# Fitting a minibinder to the delta subunit of ATP synthase

The surface covered by this 86-residue minibinder lay mostly along a helix near the C-terminus of the mitochondrial ATP synthase delta subunit. It offered alanines, leucines and an isoleucine, edged with glutamates.

Target sequence: MVFFSGANVRQVDVPTLTGAFGILASHVPTLQVLRPGLVVVHAEDGTTSKYFVSSGSVTVNADSSVQLLAEEAVTLDMLDLGAAKANLERAQAELSGAADEARRAEVQILIEANEALVKALE

Starting binder: SREAMYEKYIEKLREALEVFLGIAEKRMTPAAAERARRRLISMYESARRRLEEMMERGVSAEEGRRELALQIMKMIPALVRIYRQQ

The predicted pose of the binder on its target:
Amino acid sequence: MVFFSGANVRQVDVPTLTGAFGILASHVPTLQVLRPGLVVVHAEDGTTSKYFVSSGSVTVNADSSVQLLAEEAVTLDMLDLGAAKANLERAQAELSGAADEARRAEVQILIEANEALVKALE
Amino acid sequence: SREAMYEKYIEKLREALEVFLGIAEKRMTPAAAERARRRLISMYESARRRLEEMMERGVSAEEGRRELALQIMKMIPALVRIYRQQ
Repeated sequence: MVFFSGANVRQVDVPTLTGAFGILASHVPTLQVLRPGLVVVHAEDGTTSKYFVSSGSVTVNADSSVQLLAEEAVTLDMLDLGAAKANLERAQAELSGAADEARRAEVQILIEANEALVKALE
Repeated sequence: SREAMYEKYIEKLREALEVFLGIAEKRMTPAAAERARRRLISMYESARRRLEEMMERGVSAEEGRRELALQIMKMIPALVRIYRQQ
């Protein structure tokens, strides 16, 4: 259930009970349990990536690598019609490959929900 | 106009809510569907107020559209979680 694993991370802002909390890449490994909310990853090159996560944890390691574990997470970068269509196509491809009936039912929910998102952005 | 675009966004939000409520009714047990309905309506009301606030503050229609997308997208994991827990 690793959603994100990256290197050369300067800082990760995570949602906590008291608000957003910044975790700096340092010599001390840090684990933080997340509330649902926005996670922002700041790379050393100045770029940022934003994710909405339901719940989970983030680990910032001494080597400046980061692992984000979440039950559900979505990227907020490039949230536009093209990204929504790509997500729909991925869900449709997963349906064709799924053998487990419980998994197929879940994927069908994802297809229908993502279709609503695509329609809203058109 | 900017305000006309925000009115369009709020309509699209309501339409997406109706689709999500239909998914819950179709694919979940009655108890799970009721939990999903309460959660989704709460998320809808919060999202609508956010879009109305952005409109009143003069926020661009482009930013409003991105906010619409975010709010609808947040409903998807909420729906799936309730389905999984039924």

The binder's first and third helices lay against the target's helix from E106 to L121, and the third also reached target F52, E72 and their surroundings. Each design was built on the best so far, the incumbent, and compared with it. All structures and binding effects here are computed estimates, not measurements.

## Design 1: K12E and R84Q

What K12E and R84Q did to predicted binding was weaken it. Binder K12 had packed against target A120 and hydrogen-bonded to the E122 backbone, while binder R84 had formed a salt bridge with target E106. The variant had no reliable placement. Losing positive charge near acidic groups may have hurt, but neither substitution was isolated.

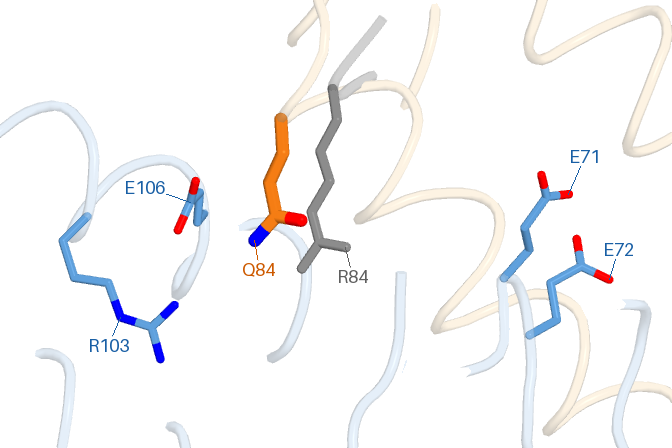
R84Q near target R103 and E106, with the old side chain gray, the new one orange and target residues blue. The close-ups each come from a single predicted structure, whose polar contacts are dashed; only those that persist from model to model count as bonds in the text.

## Design 2: F20W and R27Y

Bearing F20W and R27Y, the binder was predicted to bind less strongly. Binder F20 had rested on target A113 and A116, and binder R27 had paired with target E112. No trustworthy pose emerged to show whether tryptophan's bulk or the missing charge mattered.

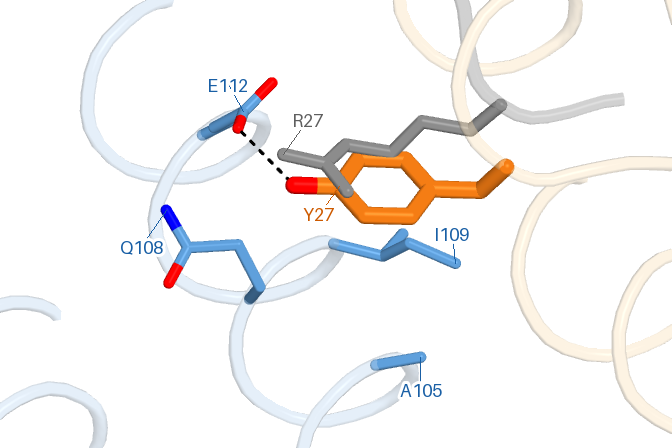
R27Y beside target Q108, I109 and E112.

## Design 3: L79F and R81I

With L79F and R81I engineered in, the target was expected to find the binder a looser partner. Binder L79 had packed against target I109, and binder R81 had grazed target E71 and E72. Crowding or a lost electrostatic attraction could be responsible, though the variant's position was too uncertain to tell.

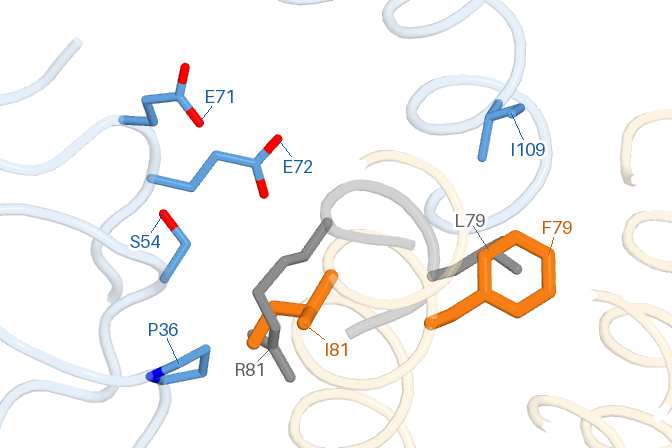
L79F and R81I with target E71, E72 and I109.

## Design 4: R27Y and R65K

Against the target, the R27Y and R65K variant performed better than the incumbent in the prediction. Binder Y27 traded the salt bridge with target E112 for a hydrogen bond and packed against Q108, I109 and E112. Binder K65 kept arginine's contacts with target L121, and binder Y83 gained a hydrogen bond to the target's A102 backbone.

Both substitutions were carried forward, with the credit unassigned. Tyrosine's acceptance here cast suspicion on F20W in design 2.

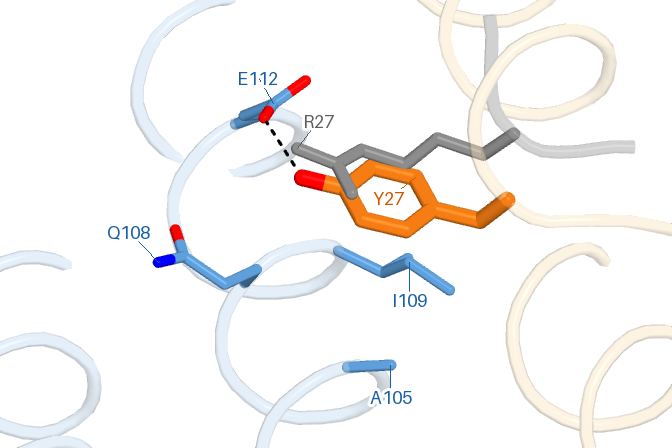
R27Y against target A105, Q108, I109 and E112.

## Design 5: Y83F

Given Y83F, the variant was expected to roughly equal the incumbent in binding. Removing the hydroxyl cost the hydrogen bond to target A102, but the ring packed against A105, E106 and I109, suggesting that packing mattered more. Y83 stayed.

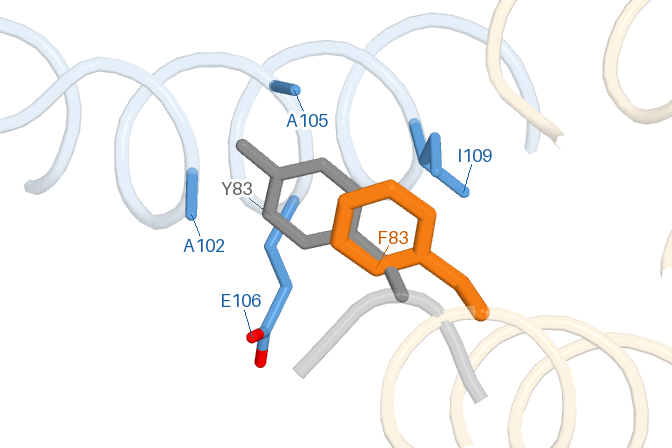
Y83F among target A102, A105, E106 and I109.

## Design 6: Y27D and K65I

The computed affinity of the Y27D and K65I variant was far lower than the incumbent's. No dependable pose was found. Aspartate would replace the ring on target I109 with a negative charge near E112, and isoleucine's side chain cannot donate lysine's hydrogen bond to target L121. Either could have been costly.

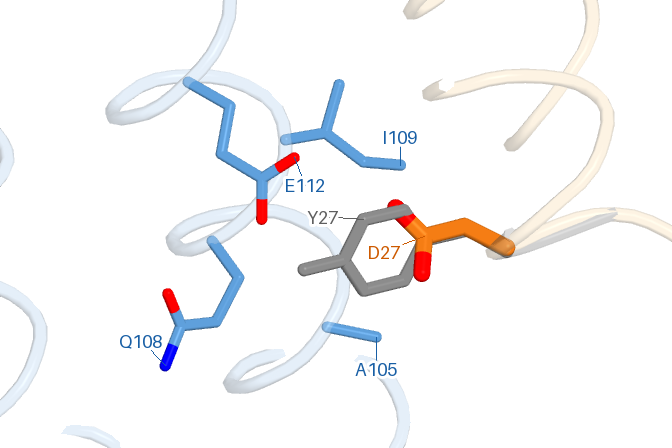
Y27D near target I109 and E112, with the variant laid onto the earlier design's pose.

## Design 7: K12F

What K12F did to modelled binding was weaken it greatly. Binder K12 had lain against target A120, near the chain's acidic end, and the variant could not be placed reliably. Together with design 1, this suggested that the spot suits a flexible, positive side chain.

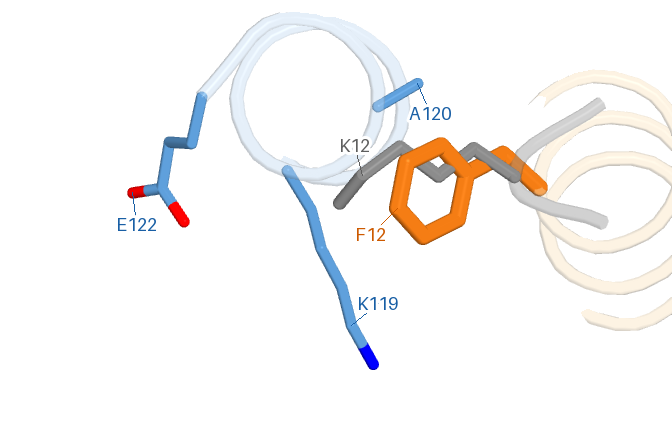
K12F beside target K119, A120 and E122.

## Design 8: K74R

Bearing K74R, the binder was predicted to bind more strongly. Both lysine and arginine packed against target F52. Arginine's flat guanidinium group can sit well on aromatic rings, but the unchanged contacts left the gain unexplained. R74 joined the incumbent.

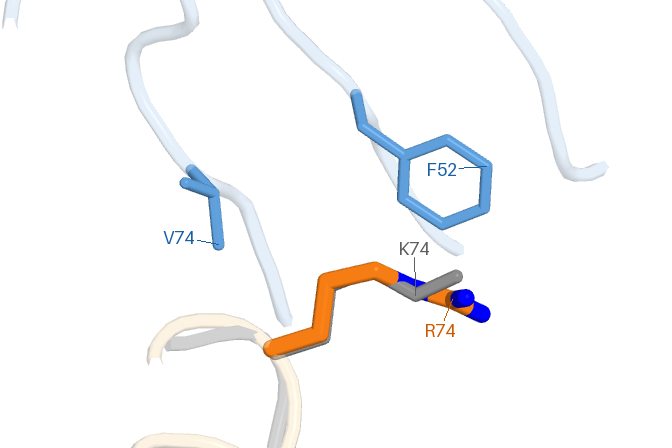
K74R with target F52 and V74.

## Design 9: Y83H

With Y83H built in, the target was expected to find the binder an essentially unchanged partner. Histidine lost the hydrogen bond to target A102 but kept the packing on A105, E106 and I109. A smaller, more polar ring apparently sufficed, and the incumbent stood.

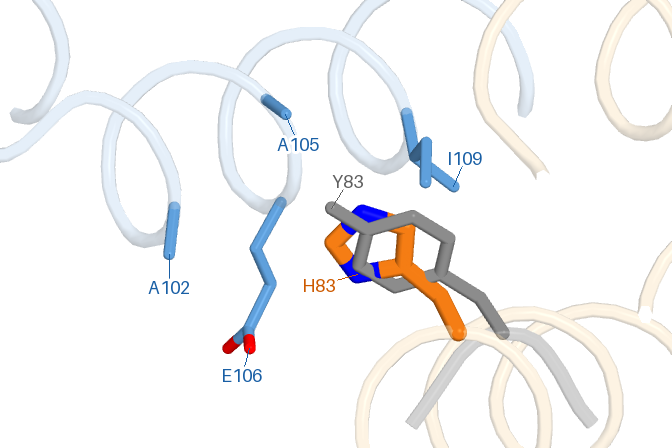
Y83H facing target A102, A105, E106 and I109.

## Design 10: R48K and Y83H

The R48K and Y83H variant performed on par with the incumbent in predicted binding. Binder position 48, on the second helix, made no lasting target contact with either side chain, and H83 packed as in design 9. Neither substitution was kept.

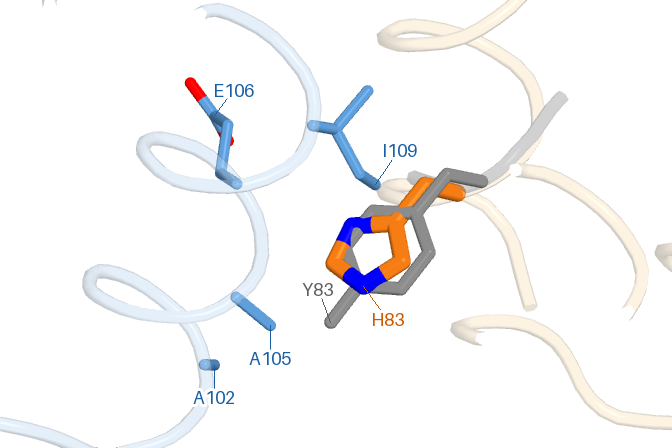
Y83H alongside target A105, E106 and I109.

## Design 11: Y83K

Given Y83K, the variant was expected to fall far short of the incumbent in binding. Lysine retained only the contact with target I109, and binder V80 lost its packing on target E106. Since tyrosine, phenylalanine and histidine all served, this patch seemed to need a flat ring, even with a glutamate close by.

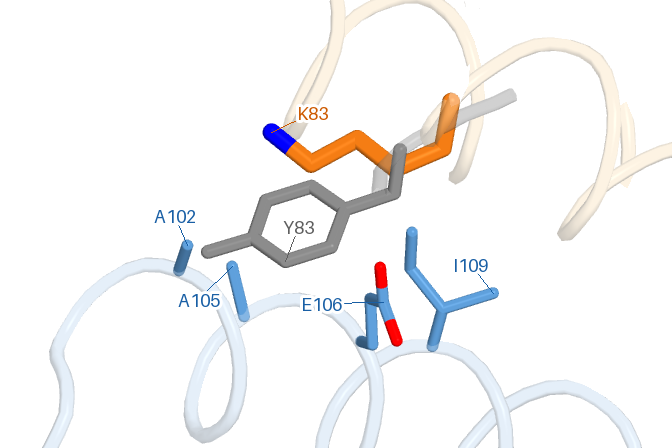
Y83K near target A102, A105, E106 and I109.

## Design 12: R48K

The R48K variant's predicted affinity was about the same as the incumbent's. Position 48 again stayed off the interface, and binder R81 lost its packing on target E71 at no evident cost. R48 remained.

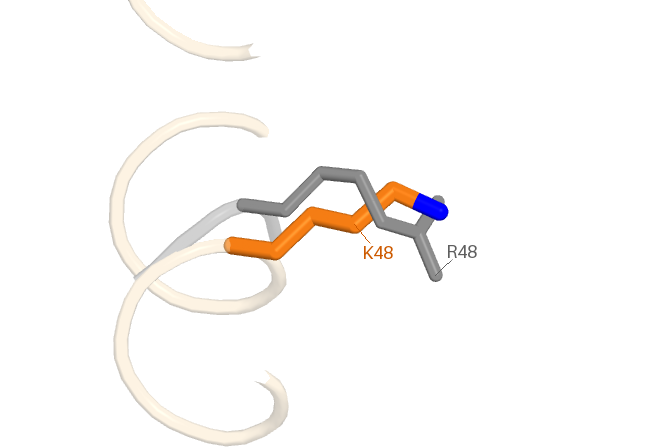
R48K, with no target residue close enough to draw.

## Design 13: F20I and P77I

What F20I and P77I did to computed binding was reduce it. The smaller binder I20 lost phenylalanine's contact with target A113, while binder I77 still touched target E72. Binder L70, V80 and Y83 also lost contacts, hinting at a wider disturbance that either substitution could have caused.

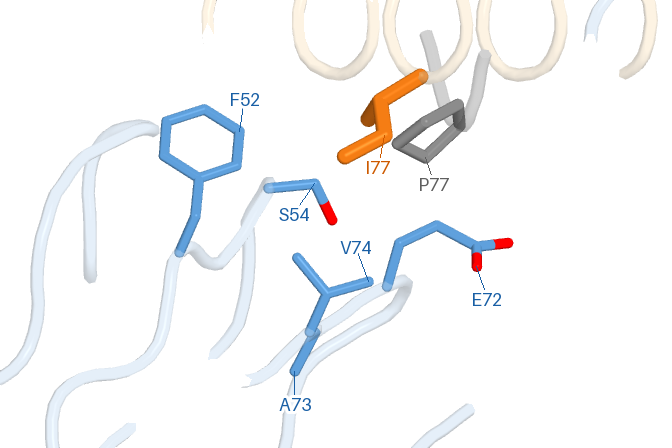
P77I near target F52, E72 and V74.

## Design 14: K26E and P77V

Bearing K26E and P77V, the binder was modelled as binding less strongly. Binder E26 turned a salt bridge with target E112 into a meeting of like charges. Binder V77 lost proline's contact with target E72, and binder R81 lost its salt bridge there. Repulsion was plausible, but so was a reshaped third helix once its proline was gone.

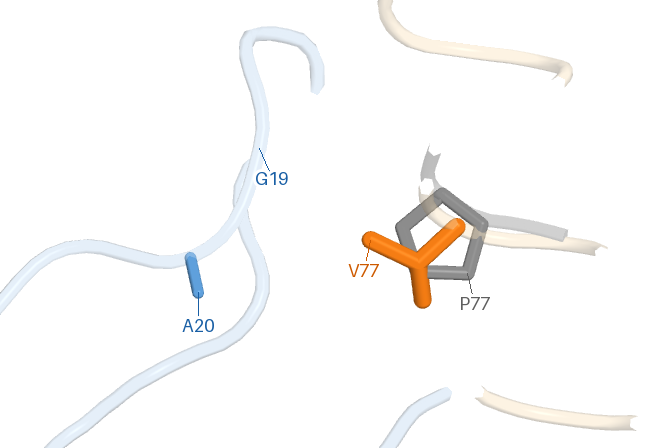
P77V with target G19 and A20, the old binder laid onto the new pose.

## Design 15: A16V and L70A

With A16V and L70A introduced, the target was expected to find the binder a tighter partner. Binder V16 brushed target A116 and A120, which alanine had not steadily reached. Binder A70 gave up leucine's packing on target L76 and L79.

The third helix's contacts rearranged: binder A69 and M73 left target L79, A69 met target D80, and binder R66 gained packing on target L76 and a salt bridge with D80. Trimming the leucine may have let the helix settle differently, though valine could also have contributed. Both were carried forward.

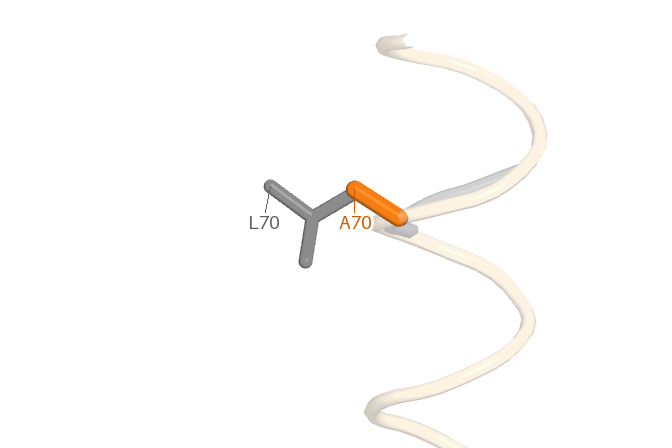
L70A, with the old binder laid onto the new pose and no target residue near enough to draw.

## Design 16: K26Q

In predicted binding, the K26Q variant performed level with the incumbent. Glutamine only skimmed target E112, so lysine's salt bridge looked dispensable. Any harm from K26E in design 14 was therefore more likely repulsion than a lost bond. K26 stayed.

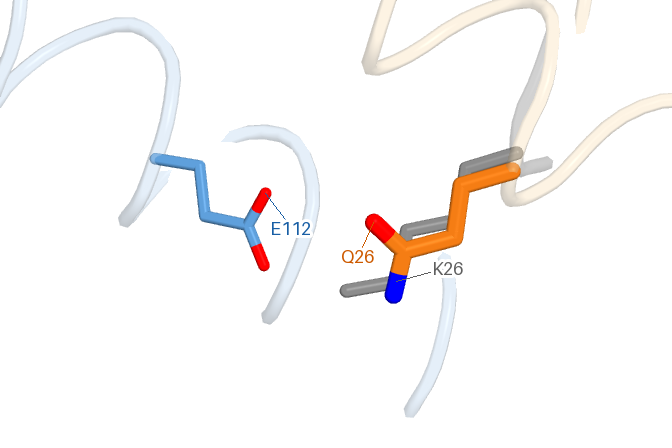
K26Q beside target E112.

## Design 17: E62D and L68A

Given E62D and L68A, the variant was expected to bind less well than the incumbent. Binder D62 withdrew from the like charge of target D77, and binder A68 lost a light touch on target A120. Binder K12 and K65 also lost their hold on target A120 and L121. L68 may have supported this end of the interface, but it was not tested alone.

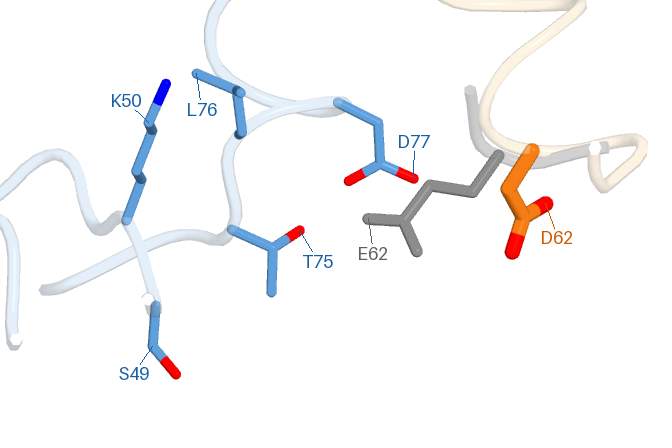
E62D near target K50, L76 and D77.

## Design 18: I72M and Y83H

The I72M and Y83H variant's computed affinity was much the same as the incumbent's. Binder M72 extended isoleucine's contact with target L117 to A120 and L121, and binder F20 and I76 also reached L117. H83 again lacked the bond to target A102, and binder R84 lost its packing on target E106. The added contacts brought no net gain, so neither substitution was kept.

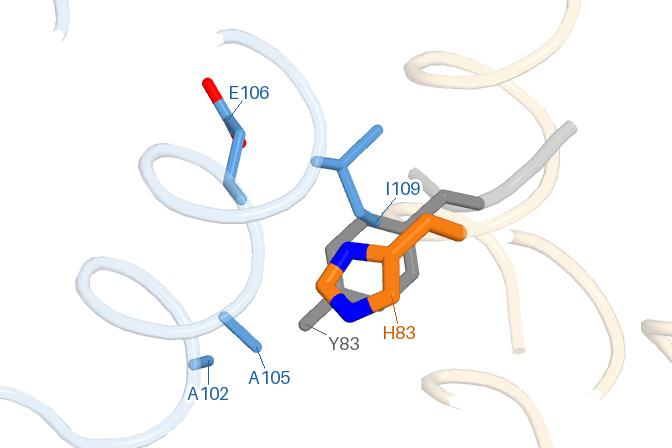
Y83H next to target A102, A105, E106 and I109.

## The final binder

Design 15 was the overall best, carrying A16V, R27Y, R65K, L70A and K74R. It was predicted to bind far better than the start, with a confidently modelled interface.

Final binder: SREAMYEKYIEKLREVLEVFLGIAEKYMTPAAAERARRRLISMYESARRRLEEMMERGVSAEEGKRELAAQIMRMIPALVRIYRQQ

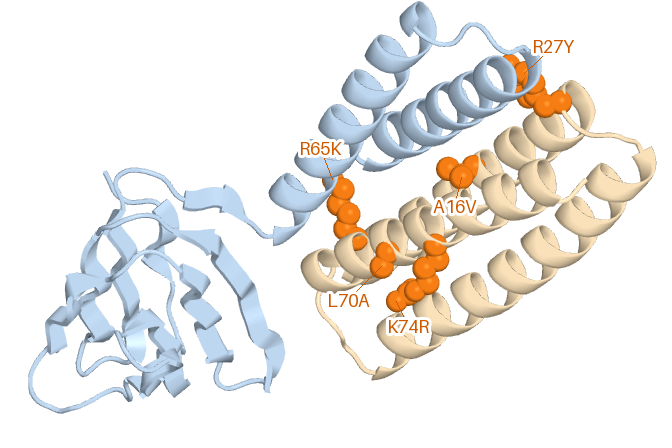
The final complex, with the target pale blue, the binder pale orange and side chains that differ from the start as orange spheres.

## What this target wants

The predictions favor a nonpolar face along the target's helix from I109 to L121, supplied by binder V19, F20, I23, A69, I72, M73, I76, L79 and V80. Binder position 83 needs a ring over target A105, E106 and I109, with the hydroxyl optional. Tyrosine fits at 27, and neutral glutamine can replace lysine at 26.

At the edges, they favor lysine at binder 12 and positive side chains at 65, 66 and 84, facing target D77, D80 and E106 respectively. Arginine was preferred to lysine at 74, although its F52 contact was absent from the final interface. Valine at 16 and alanine at 70 were favored as a pair.

The clearest things to avoid are phenylalanine at binder 12 and lysine at 83. With less certainty, since these came in paired substitutions, the predictions also discourage acidic residues near target E112, replacing binder F20 or P77, and trimming binder L68.